# Mutating a minibinder against an oxidoreductase

The target was an oxidoreductase with the sequence hallmarks of the short-chain dehydrogenase/reductase family. Its site combined a polar pocket, several surrounding loops and a helical flank rich in methionine.

Target sequence: MALKYDYSGRTAFVTGAASGMGLAAAEGFAQAGANVVLVDRNEEALRNEAKKLTDAGHRALAVVCDVSKEADVEQAVQRAVSEFGSLDVAFNNAGIQADALELAEVKLEDFDRMLSVNLRGVFTCMKYELAQMRKQGSGSIVNNSSLGGFVGVPGRAAYHAAKHGIHGLTKTAGLEYAAQGIRVNAVAPGIIDTPMVAGMKQAEKGVIEDMMRDVPIKRLGTAQEVAAAVLWLGSDAASFVVGHVIAVDGGYVAR

The binder was a 63-residue miniprotein that met this site with two helices.

Starting sequence: SKEEELKEIKERKKKVRKLIKMLYDAMDKGEVDGNEGDNLYIMLMRALQRVERREEEVEEELE

This is the structural model for those sequences.
Amino acid sequence: MALKYDYSGRTAFVTGAASGMGLAAAEGFAQAGANVVLVDRNEEALRNEAKKLTDAGHRALAVVCDVSKEADVEQAVQRAVSEFGSLDVAFNNAGIQADALELAEVKLEDFDRMLSVNLRGVFTCMKYELAQMRKQGSGSIVNNSSLGGFVGVPGRAAYHAAKHGIHGLTKTAGLEYAAQGIRVNAVAPGIIDTPMVAGMKQAEKGVIEDMMRDVPIKRLGTAQEVAAAVLWLGSDAASFVVGHVIAVDGGYVAR
Amino acid sequence: SKEEELKEIKERKKKVRKLIKMLYDAMDKGEVDGNEGDNLYIMLMRALQRVERREEEVEEELE
């Protein structure tokens, strides 16, 4: 029997909310009774997902925002507070991908672009979220990291630098704001079952299955399993958890 | 035999590389969420490293 969290009267702010783990978290917050602000740069997908939540009877607001643009982030936080009266929990999940490339071949503009979303974008969200939360004397921020915040592989220098940097932001902000009633933590998801993974299983049978030998739990995770950790960290049940990065990865990094 | 083992290793290497290329192509098209693809890439690259190490070991045994 799973625990249920009561987010009634609270507002959840979720970036990267139009798909994937961000959407799963937004749905989880809505099911827990929260007002949900869905933030993403993909306007069509975002509005469709927000509409699904409001059609189901939840309170939800779509805010189109590119987290690499400070003005967009400031406006998104202002909209959340204007609409719902507070910002109580945030899941900073927006990110971009790039092709793998040898470090010496990476153009500085591509490096800067990756950091502008995956690191500075998280910092910018935290900046405005914390400014609001300190006025309230309460709040919880959950940043999204990855396996790439703990380990590296060749070809992912900018992405992994950004994800490792999130751990530093999480620790520092966690320490700085704890006495004010605000907690800052992170999740680091492992490999999640997605349509991309399903397509790979069809394209080359056996490869994904062989990879599960290296995952102690011997299966892919789900976006809902990651969302469950986000809901826990955002809730009063995690009231003594500060500055922590929790791996939600089936044991992958514990090896 | 070691020659048969090497052939199987090279076939596994090709399969892993094909999936890595699928991932790259999807990333180029914007079809992969910003946080979904990296963990998959990490695991595919670890699989590639393992098969490349095994290939080198078997090639040295055949020398």

The binder's second helix began at the pocket, near the target's Arg156, Tyr159, His160 and Lys163, while its first helix lay along the flank, over the target's Met196, Met200 and Val207. All structures and outcomes here were computational predictions, and none was measured at the bench. Each trial mutated the working design, the best binder up to that point, and was compared with it.

Trial 1. D38Y replaced an aspartate in the binder's second helix that had formed a salt bridge with the target's Arg156, hydrogen-bonded to its His160 and rested against its Tyr159. Predicted affinity was far lower, and the starting design was retained. The mutant could not be placed on the target with confidence. Probably a bulky, neutral ring could not stand in for a small carboxylate beside a positive charge.

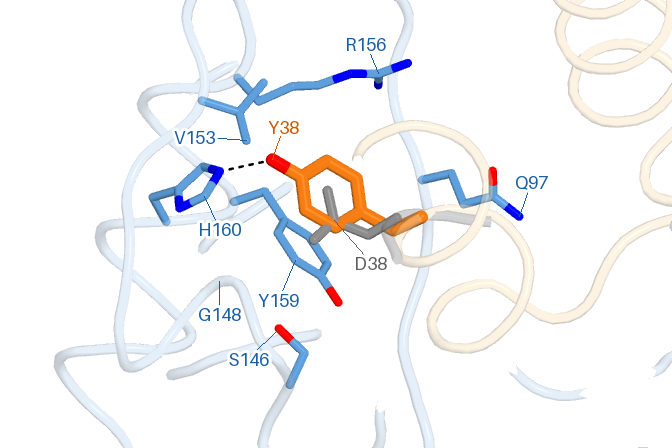
D38Y, with the old side chain in gray, the new one in orange and target residues, including Arg156, Tyr159 and His160, in blue. Dashes in these pictures mark polar contacts in a single prediction; the text goes by what most predictions agree on, which may be fewer bonds.

Trial 2. Y24W, D33E, D38A and L44R came together. The binder's Tyr24 had touched target Ala100, Asp33 had hydrogen-bonded to target Ser19, Asp38 had paired with target Arg156, and Leu44 had lain against target Met200 and Met211. The modelled interface deteriorated severely, and the set was dropped. No reliable binding arrangement emerged. Losing the aspartate's salt bridge and putting a charge among methionines were both plausible causes.

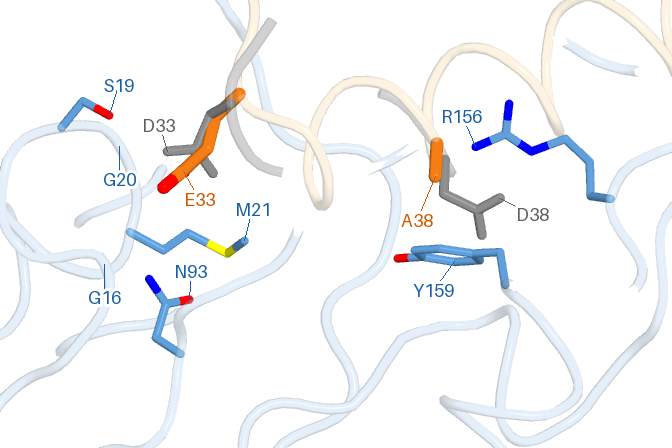
D38A and D33E, shown with target residues including Ser19, Arg156 and Tyr159.

Trial 3. The mutations were R12M, D28R, G34P and R46F. In the binder, Arg12 had lacked a stable partner, Asp28 had sat near the like-charged target Asp99, and Arg46 had only grazed the target. The backbone of binder Gly34 had hydrogen-bonded to target Gln97 and Tyr159. The modelled interface improved, and this became the working design. The proline kept those bonds and nestled against the target's Gly95, Ile96, Gln97 and Tyr159. The methionine reached target Val207 and Asp210, and the phenylalanine met target Val153. Added packing, a stiffer helix start and relief of charge repulsion could each have contributed.

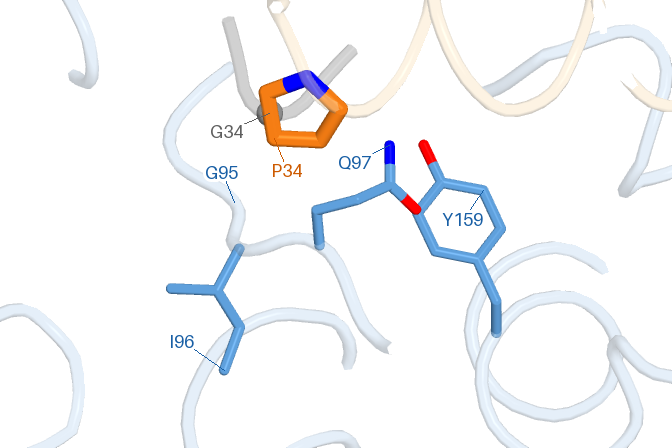
G34P beside the target's Gly95, Ile96, Gln97 and Tyr159.

Trial 4. N35D changed a binder asparagine that, in the working design, had made a backbone hydrogen bond to target Tyr159. Predicted affinity was higher, and the mutation was carried forward. The aspartate preserved that bond, added side-chain hydrogen bonds to target Asn144 and Tyr159, and formed a salt bridge with target Lys163. Since asparagine and aspartate are nearly identical in shape, the gain most likely came from offering that lysine a negative charge.

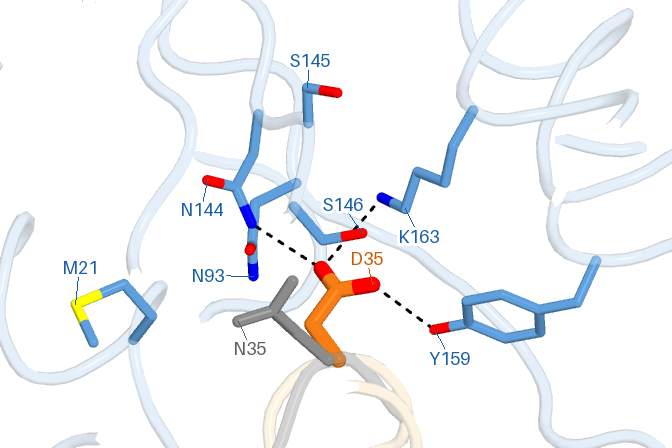
N35D among target residues including Asn144, Tyr159 and Lys163.

Trial 5. L19F, R28K, N39I and R50K were combined. The binder's Leu19 had touched target Met200, Glu204 and Val207, and its Asn39 had hydrogen-bonded to the target backbone at Leu147, Pro189 and Gly190. Binder Arg28 had paired with target Asp99, and binder Arg50 with target Asp210 and Asp214. Predicted affinity hardly moved, so the working design stayed. The phenylalanine added target Ile208, the isoleucine exchanged hydrogen bonds for packing in the same niche, and of those salt bridges only the one to target Asp214 survived. Nonpolar gains may have balanced polar losses.

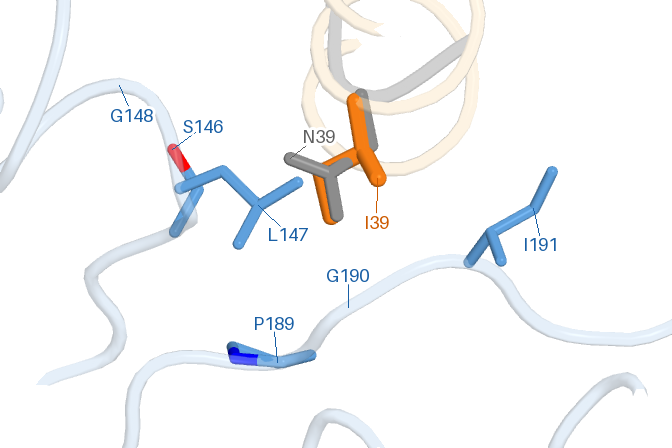
N39I with target residues including Ser146, Leu147, Pro189, Gly190 and Ile191.

Trial 6. A47G and R50K altered a binder alanine that had brushed target Met211 and the arginine that had bridged target Asp210 and Asp214. The modelled interface was about as good as before, and neither mutation was kept. The glycine remained at the edge of contact, while the lysine paired with target Asp214 alone. The bridge to target Asp210 therefore seemed dispensable.

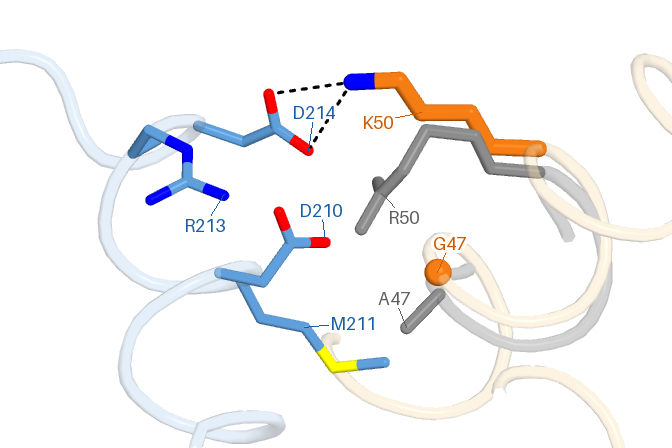
R50K and A47G near the target's Asp210, Met211, Arg213 and Asp214.

Trial 7. P34Q replaced the binder proline seated against the target's Gly95, Ile96, Gln97 and Tyr159. The result was a much lower predicted affinity, and the proline stayed. Glutamine made new hydrogen bonds to target Lys163 and to the backbone of target Asn93 and Ala94, but retained packing only with target Gly95. Those bonds apparently could not repay the loss of the ring's fit and the cost of taking a flexible polar group out of water.

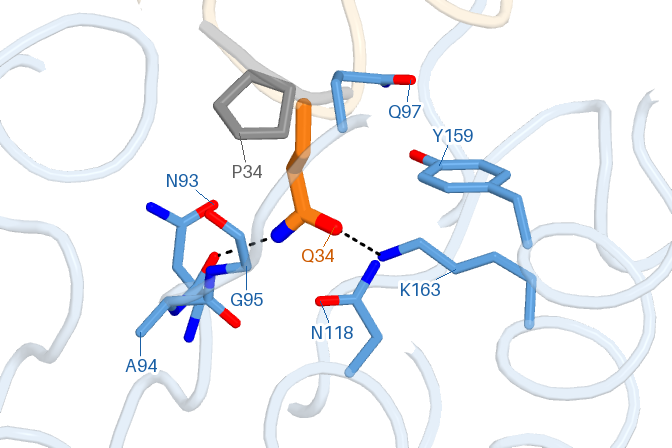
P34Q with target residues including Asn93, Ala94, Gly95 and Lys163.

Trial 8. Next came K18R, L19M, L40D and M43F. Binder Lys18 had paired with target Glu204, and binder Leu19 had lain on the flank. The binder's Leu40 had sat among target Ile191, Met196, Val197 and Met200, and its Met43 among target Leu147, Ile191, Met211 and Tyr252. The modelled interface deteriorated sharply, and nothing was adopted. Binder positions 18, 19 and 43 kept their partners, the phenylalanine adding target Val215, but the aspartate made only glancing contact. A charge in that hydrophobic patch was the likeliest cause, although it was not tested alone.

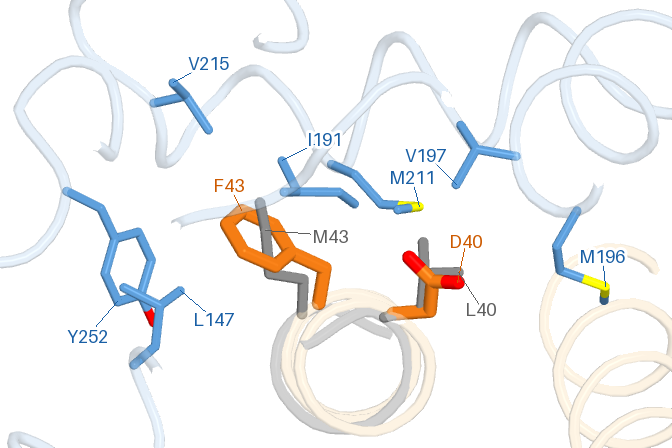
M43F and L40D with target residues including Ile191, Val197, Met211 and Tyr252.

Trial 9. D33E, I42Y, F46I and R50M were made together. Binder Asp33 had skimmed target Gln97, and binder Ile42 had fitted against target Leu147, Val151, Val153 and His160. The binder's Phe46 had touched target Val153, and its Arg50 had bridged target Asp210 and Asp214. Predicted affinity came out far lower, leaving the working design in place. The glutamate hydrogen-bonded to target Ser19, and the tyrosine to target Tyr252, but the tyrosine lost target Leu147 and His160. Binder positions 46 and 50 largely disengaged. An oversized ring, the lost salt bridges or both may have been responsible.

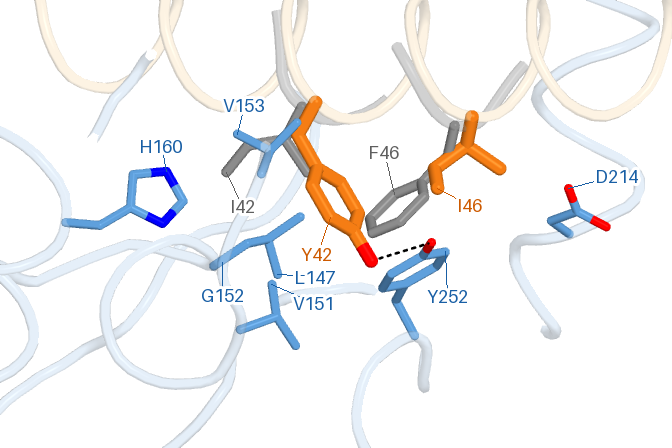
I42Y and F46I with target residues including Leu147, Val153, His160 and Tyr252.

Trial 10. I42V shortened the binder isoleucine that had contacted the target's Leu147, Val151, Val153 and His160. There was little change in predicted affinity, and isoleucine was retained. Valine touched only target Val153, which suggested that the other contacts at this position contributed little.

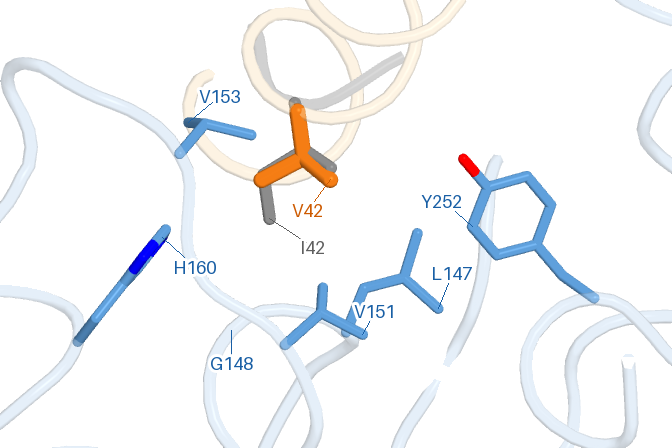
I42V with target residues including Leu147, Val151, Val153 and His160.

Trial 11. L19A and A47L shrank one binder side chain and enlarged another. The leucine had rested on target Met200, Glu204 and Val207, whereas the alanine had scarcely reached target Met211. Predicted affinity was higher, and both mutations entered the working design. Binder Ala19 kept only target Met200, while binder Leu47 settled against target Asp210 and Met211. Elsewhere, the binder's Leu40 gained target Met211 and its Lys18 lost the salt bridge to target Glu204. Better coverage of target Met211 was a reasonable explanation, though the two mutations were not separated.

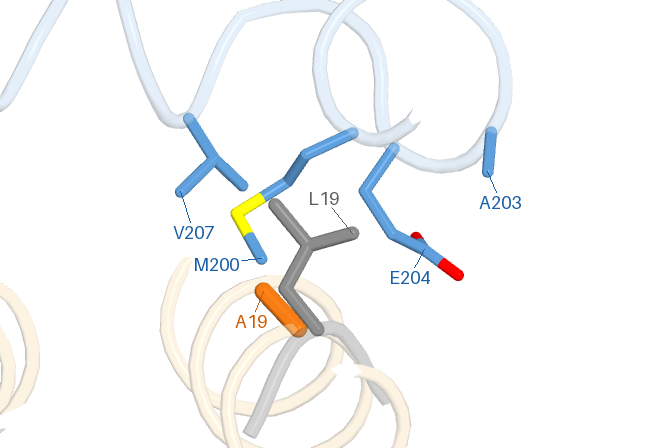
L19A opposite the target's Met200, Ala203, Glu204 and Val207.

Trial 12. E36N and L40I changed a binder glutamate that had leaned on target Thr194 and the leucine that had touched target Ile191, Met200 and Met211. The modelled interface deteriorated greatly, and the pair was discarded. The asparagine hydrogen-bonded to the backbone of target Ile192. The isoleucine touched target Ile191 and Val197 but neither methionine. Branching closer to the backbone may have spoiled the fit, but the asparagine could also have been at fault.

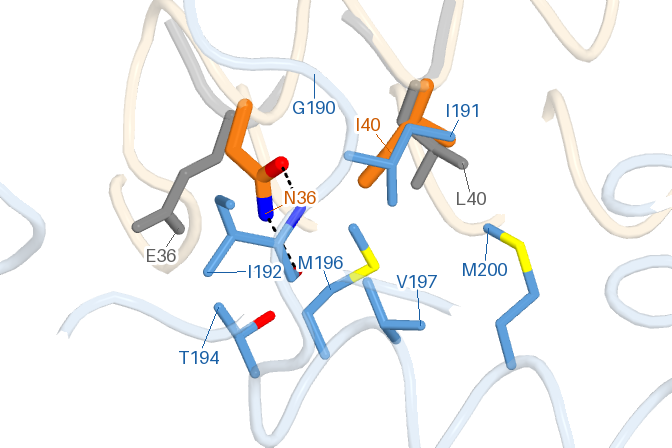
L40I and E36N with target residues including Ile191, Ile192, Thr194, Val197 and Met200.

Trial 13. K18A and K21R both lay in the binder's first helix, where Lys18 had touched target Glu204 and Lys21 had made no lasting contact. Predicted affinity stayed level, and the working design was unchanged. The alanine still met target Glu204, and the arginine found no partner. Neither lysine appeared to be specifically needed.

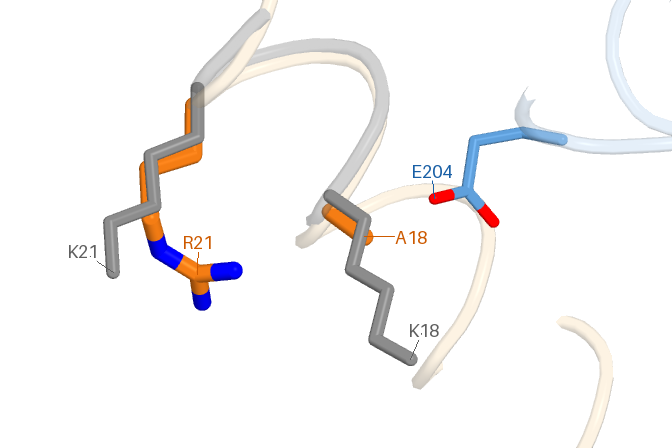
K18A and K21R, shown with the target's Glu204.

Trial 14. M45R replaced a binder methionine that had rested on target Val153. The modelled interface neither improved nor deteriorated appreciably, so methionine remained. Arginine kept that contact, reached target Pro154 and hydrogen-bonded to its backbone. Such a bond may bring little when water can satisfy the same groups.

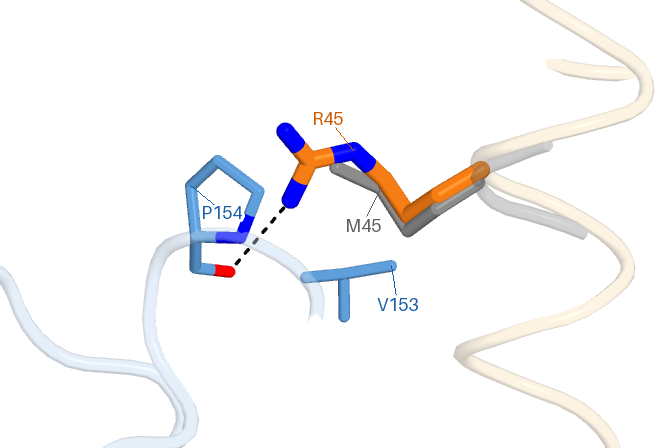
M45R beside the target's Val153 and Pro154.

Trial 15. K18A and M45R were then paired, replacing the binder lysine at target Glu204 and the methionine at target Val153. Predicted affinity was again about the same, and the pair was not kept. Both contacts persisted, and the arginine bonded to the backbone of target Pro154. The two mutations seemed to have no hidden benefit in combination.

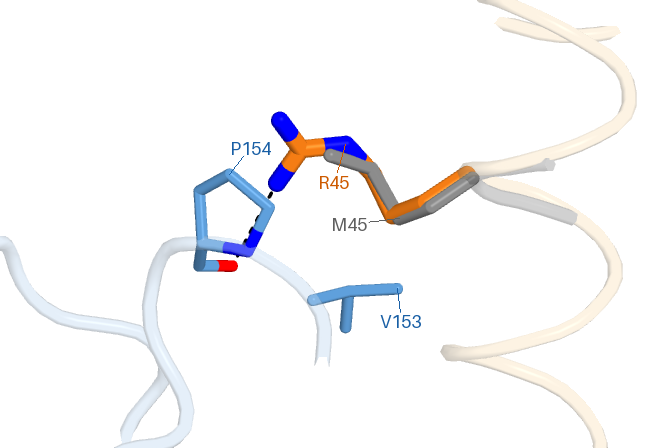
M45R in the paired mutant, with the target's Val153 and Pro154.

Trial 16. M43G accompanied M45R. The binder's Met43 had lain among target Leu147, Ile191, Met211 and Tyr252, and its Met45 on target Val153. The modelled interface held roughly steady, and the working design stood. Glycine gave up most of that packing, while the arginine stayed on target Val153. The contacts did not readily explain this tolerance, although neighbouring binder residues picked up target Ile191, Val197 and Val207 and may have compensated.

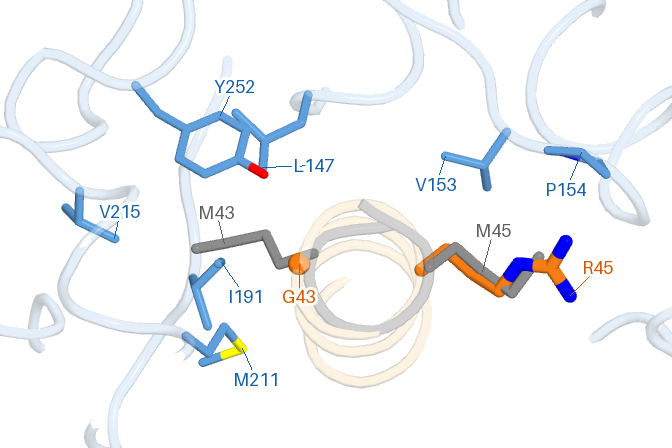
M43G and M45R with target residues including Val153, Ile191, Met211 and Tyr252.

Trial 17. The set was M12Q, D38N, M43K and F46A. Binder Met12 had touched target Val207 and Asp210, and binder Asp38 had engaged target Arg156, Tyr159 and His160. The binder's Met43 had filled its hydrophobic niche, and its Phe46 had met target Val153. Predicted affinity was lower, and the set was left behind. The asparagine hydrogen-bonded to target Arg156 and His160 but could form no salt bridge, and the alanine fell out of contact. The glutamine bonded to target Asp210, and the lysine paired with target Asp214. Losing the charge at binder position 38 was a plausible cause, consistent with the earlier substitutions there, but it was not isolated.

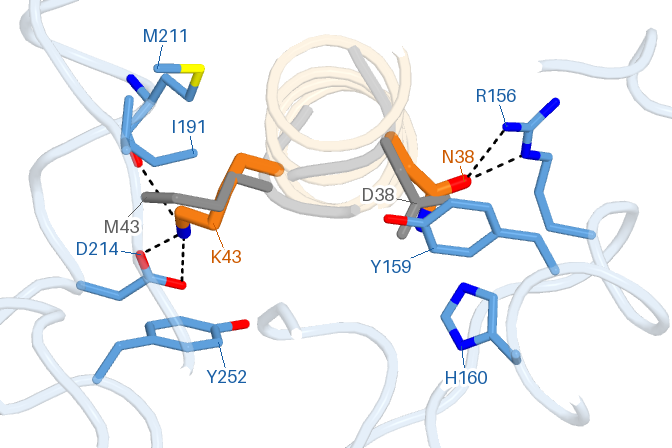
M43K and D38N with target residues including Arg156, His160, Met211 and Asp214.

Trial 18. K18M, A26I, P34A and L47F were introduced together. The binder's Lys18 had touched target Glu204, its Ala26 target Met196, its Pro34 the target's Gly95 loop and Tyr159, and its Leu47 target Asp210 and Met211. A large deterioration of the modelled interface followed, and none was kept. The methionine stayed on target Glu204 and the phenylalanine added target Val207, but the isoleucine lost target Met196 and the new alanine lost target Gly95. Removing the proline ring or disturbing the fit around target Met196 might have accounted for it.

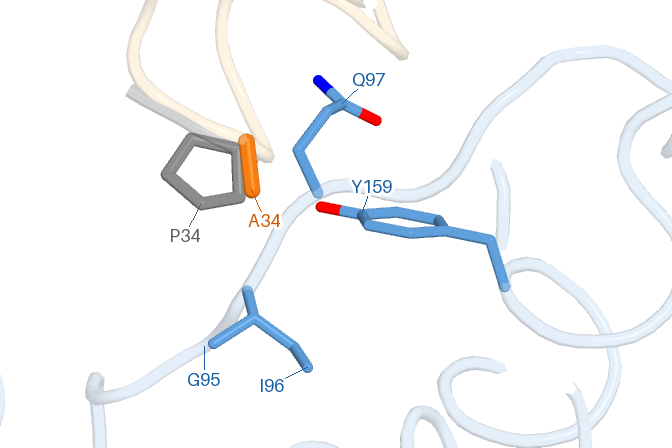
P34A beside the target's Gly95, Ile96, Gln97 and Tyr159.

The best design overall was the one from trial 11, carrying R12M, L19A, D28R, G34P, N35D, R46F and A47L. Its predicted affinity was far higher than that of the starting design, and its interface was modelled with confidence.

Final sequence: SKEEELKEIKEMKKKVRKAIKMLYDAMRKGEVDPDEGDNLYIMLMFLLQRVERREEEVEEELE

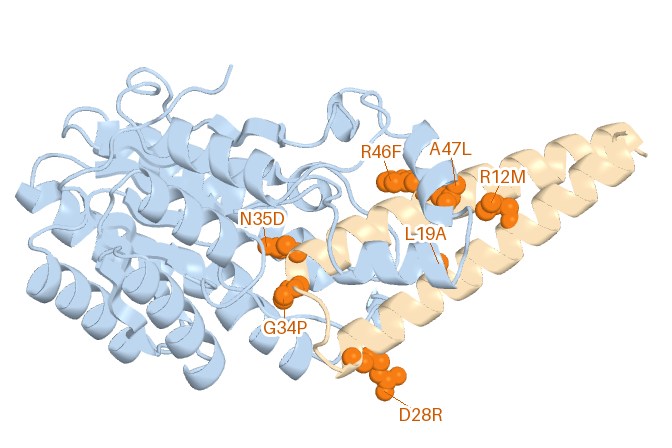
The whole final complex, with the target in pale blue, the binder in pale orange and the side chains that differ from the start as orange spheres.

So what did this target want from a binder? The predictions favored, above all, a closely matched start to the second helix: a compact proline at position 34 against the target's Gly95 loop, an aspartate at 35 facing target Lys163, and an aspartate at 38 facing target Arg156 and His160. Each had support from a single mutation. On the less direct evidence of combined mutations, they also favored leucines at binder positions 40 and 47 over the target's methionine-rich flank, with alanine sufficient at 19.

The predictions were more forgiving at binder positions 18, 21 and 45, and accepted valine at 42, glycine at 43 and lysine at 50. They disfavored a long polar side chain at 34 and an aromatic ring at 38, along with combinations that removed the charge at 38, put aspartate or isoleucine at 40, or placed tyrosine at 42. Extra hydrogen bonds alone did not ensure higher predicted affinity. What the predictions favored was small acidic side chains at the pocket's positive charges, with well-fitted nonpolar packing around them.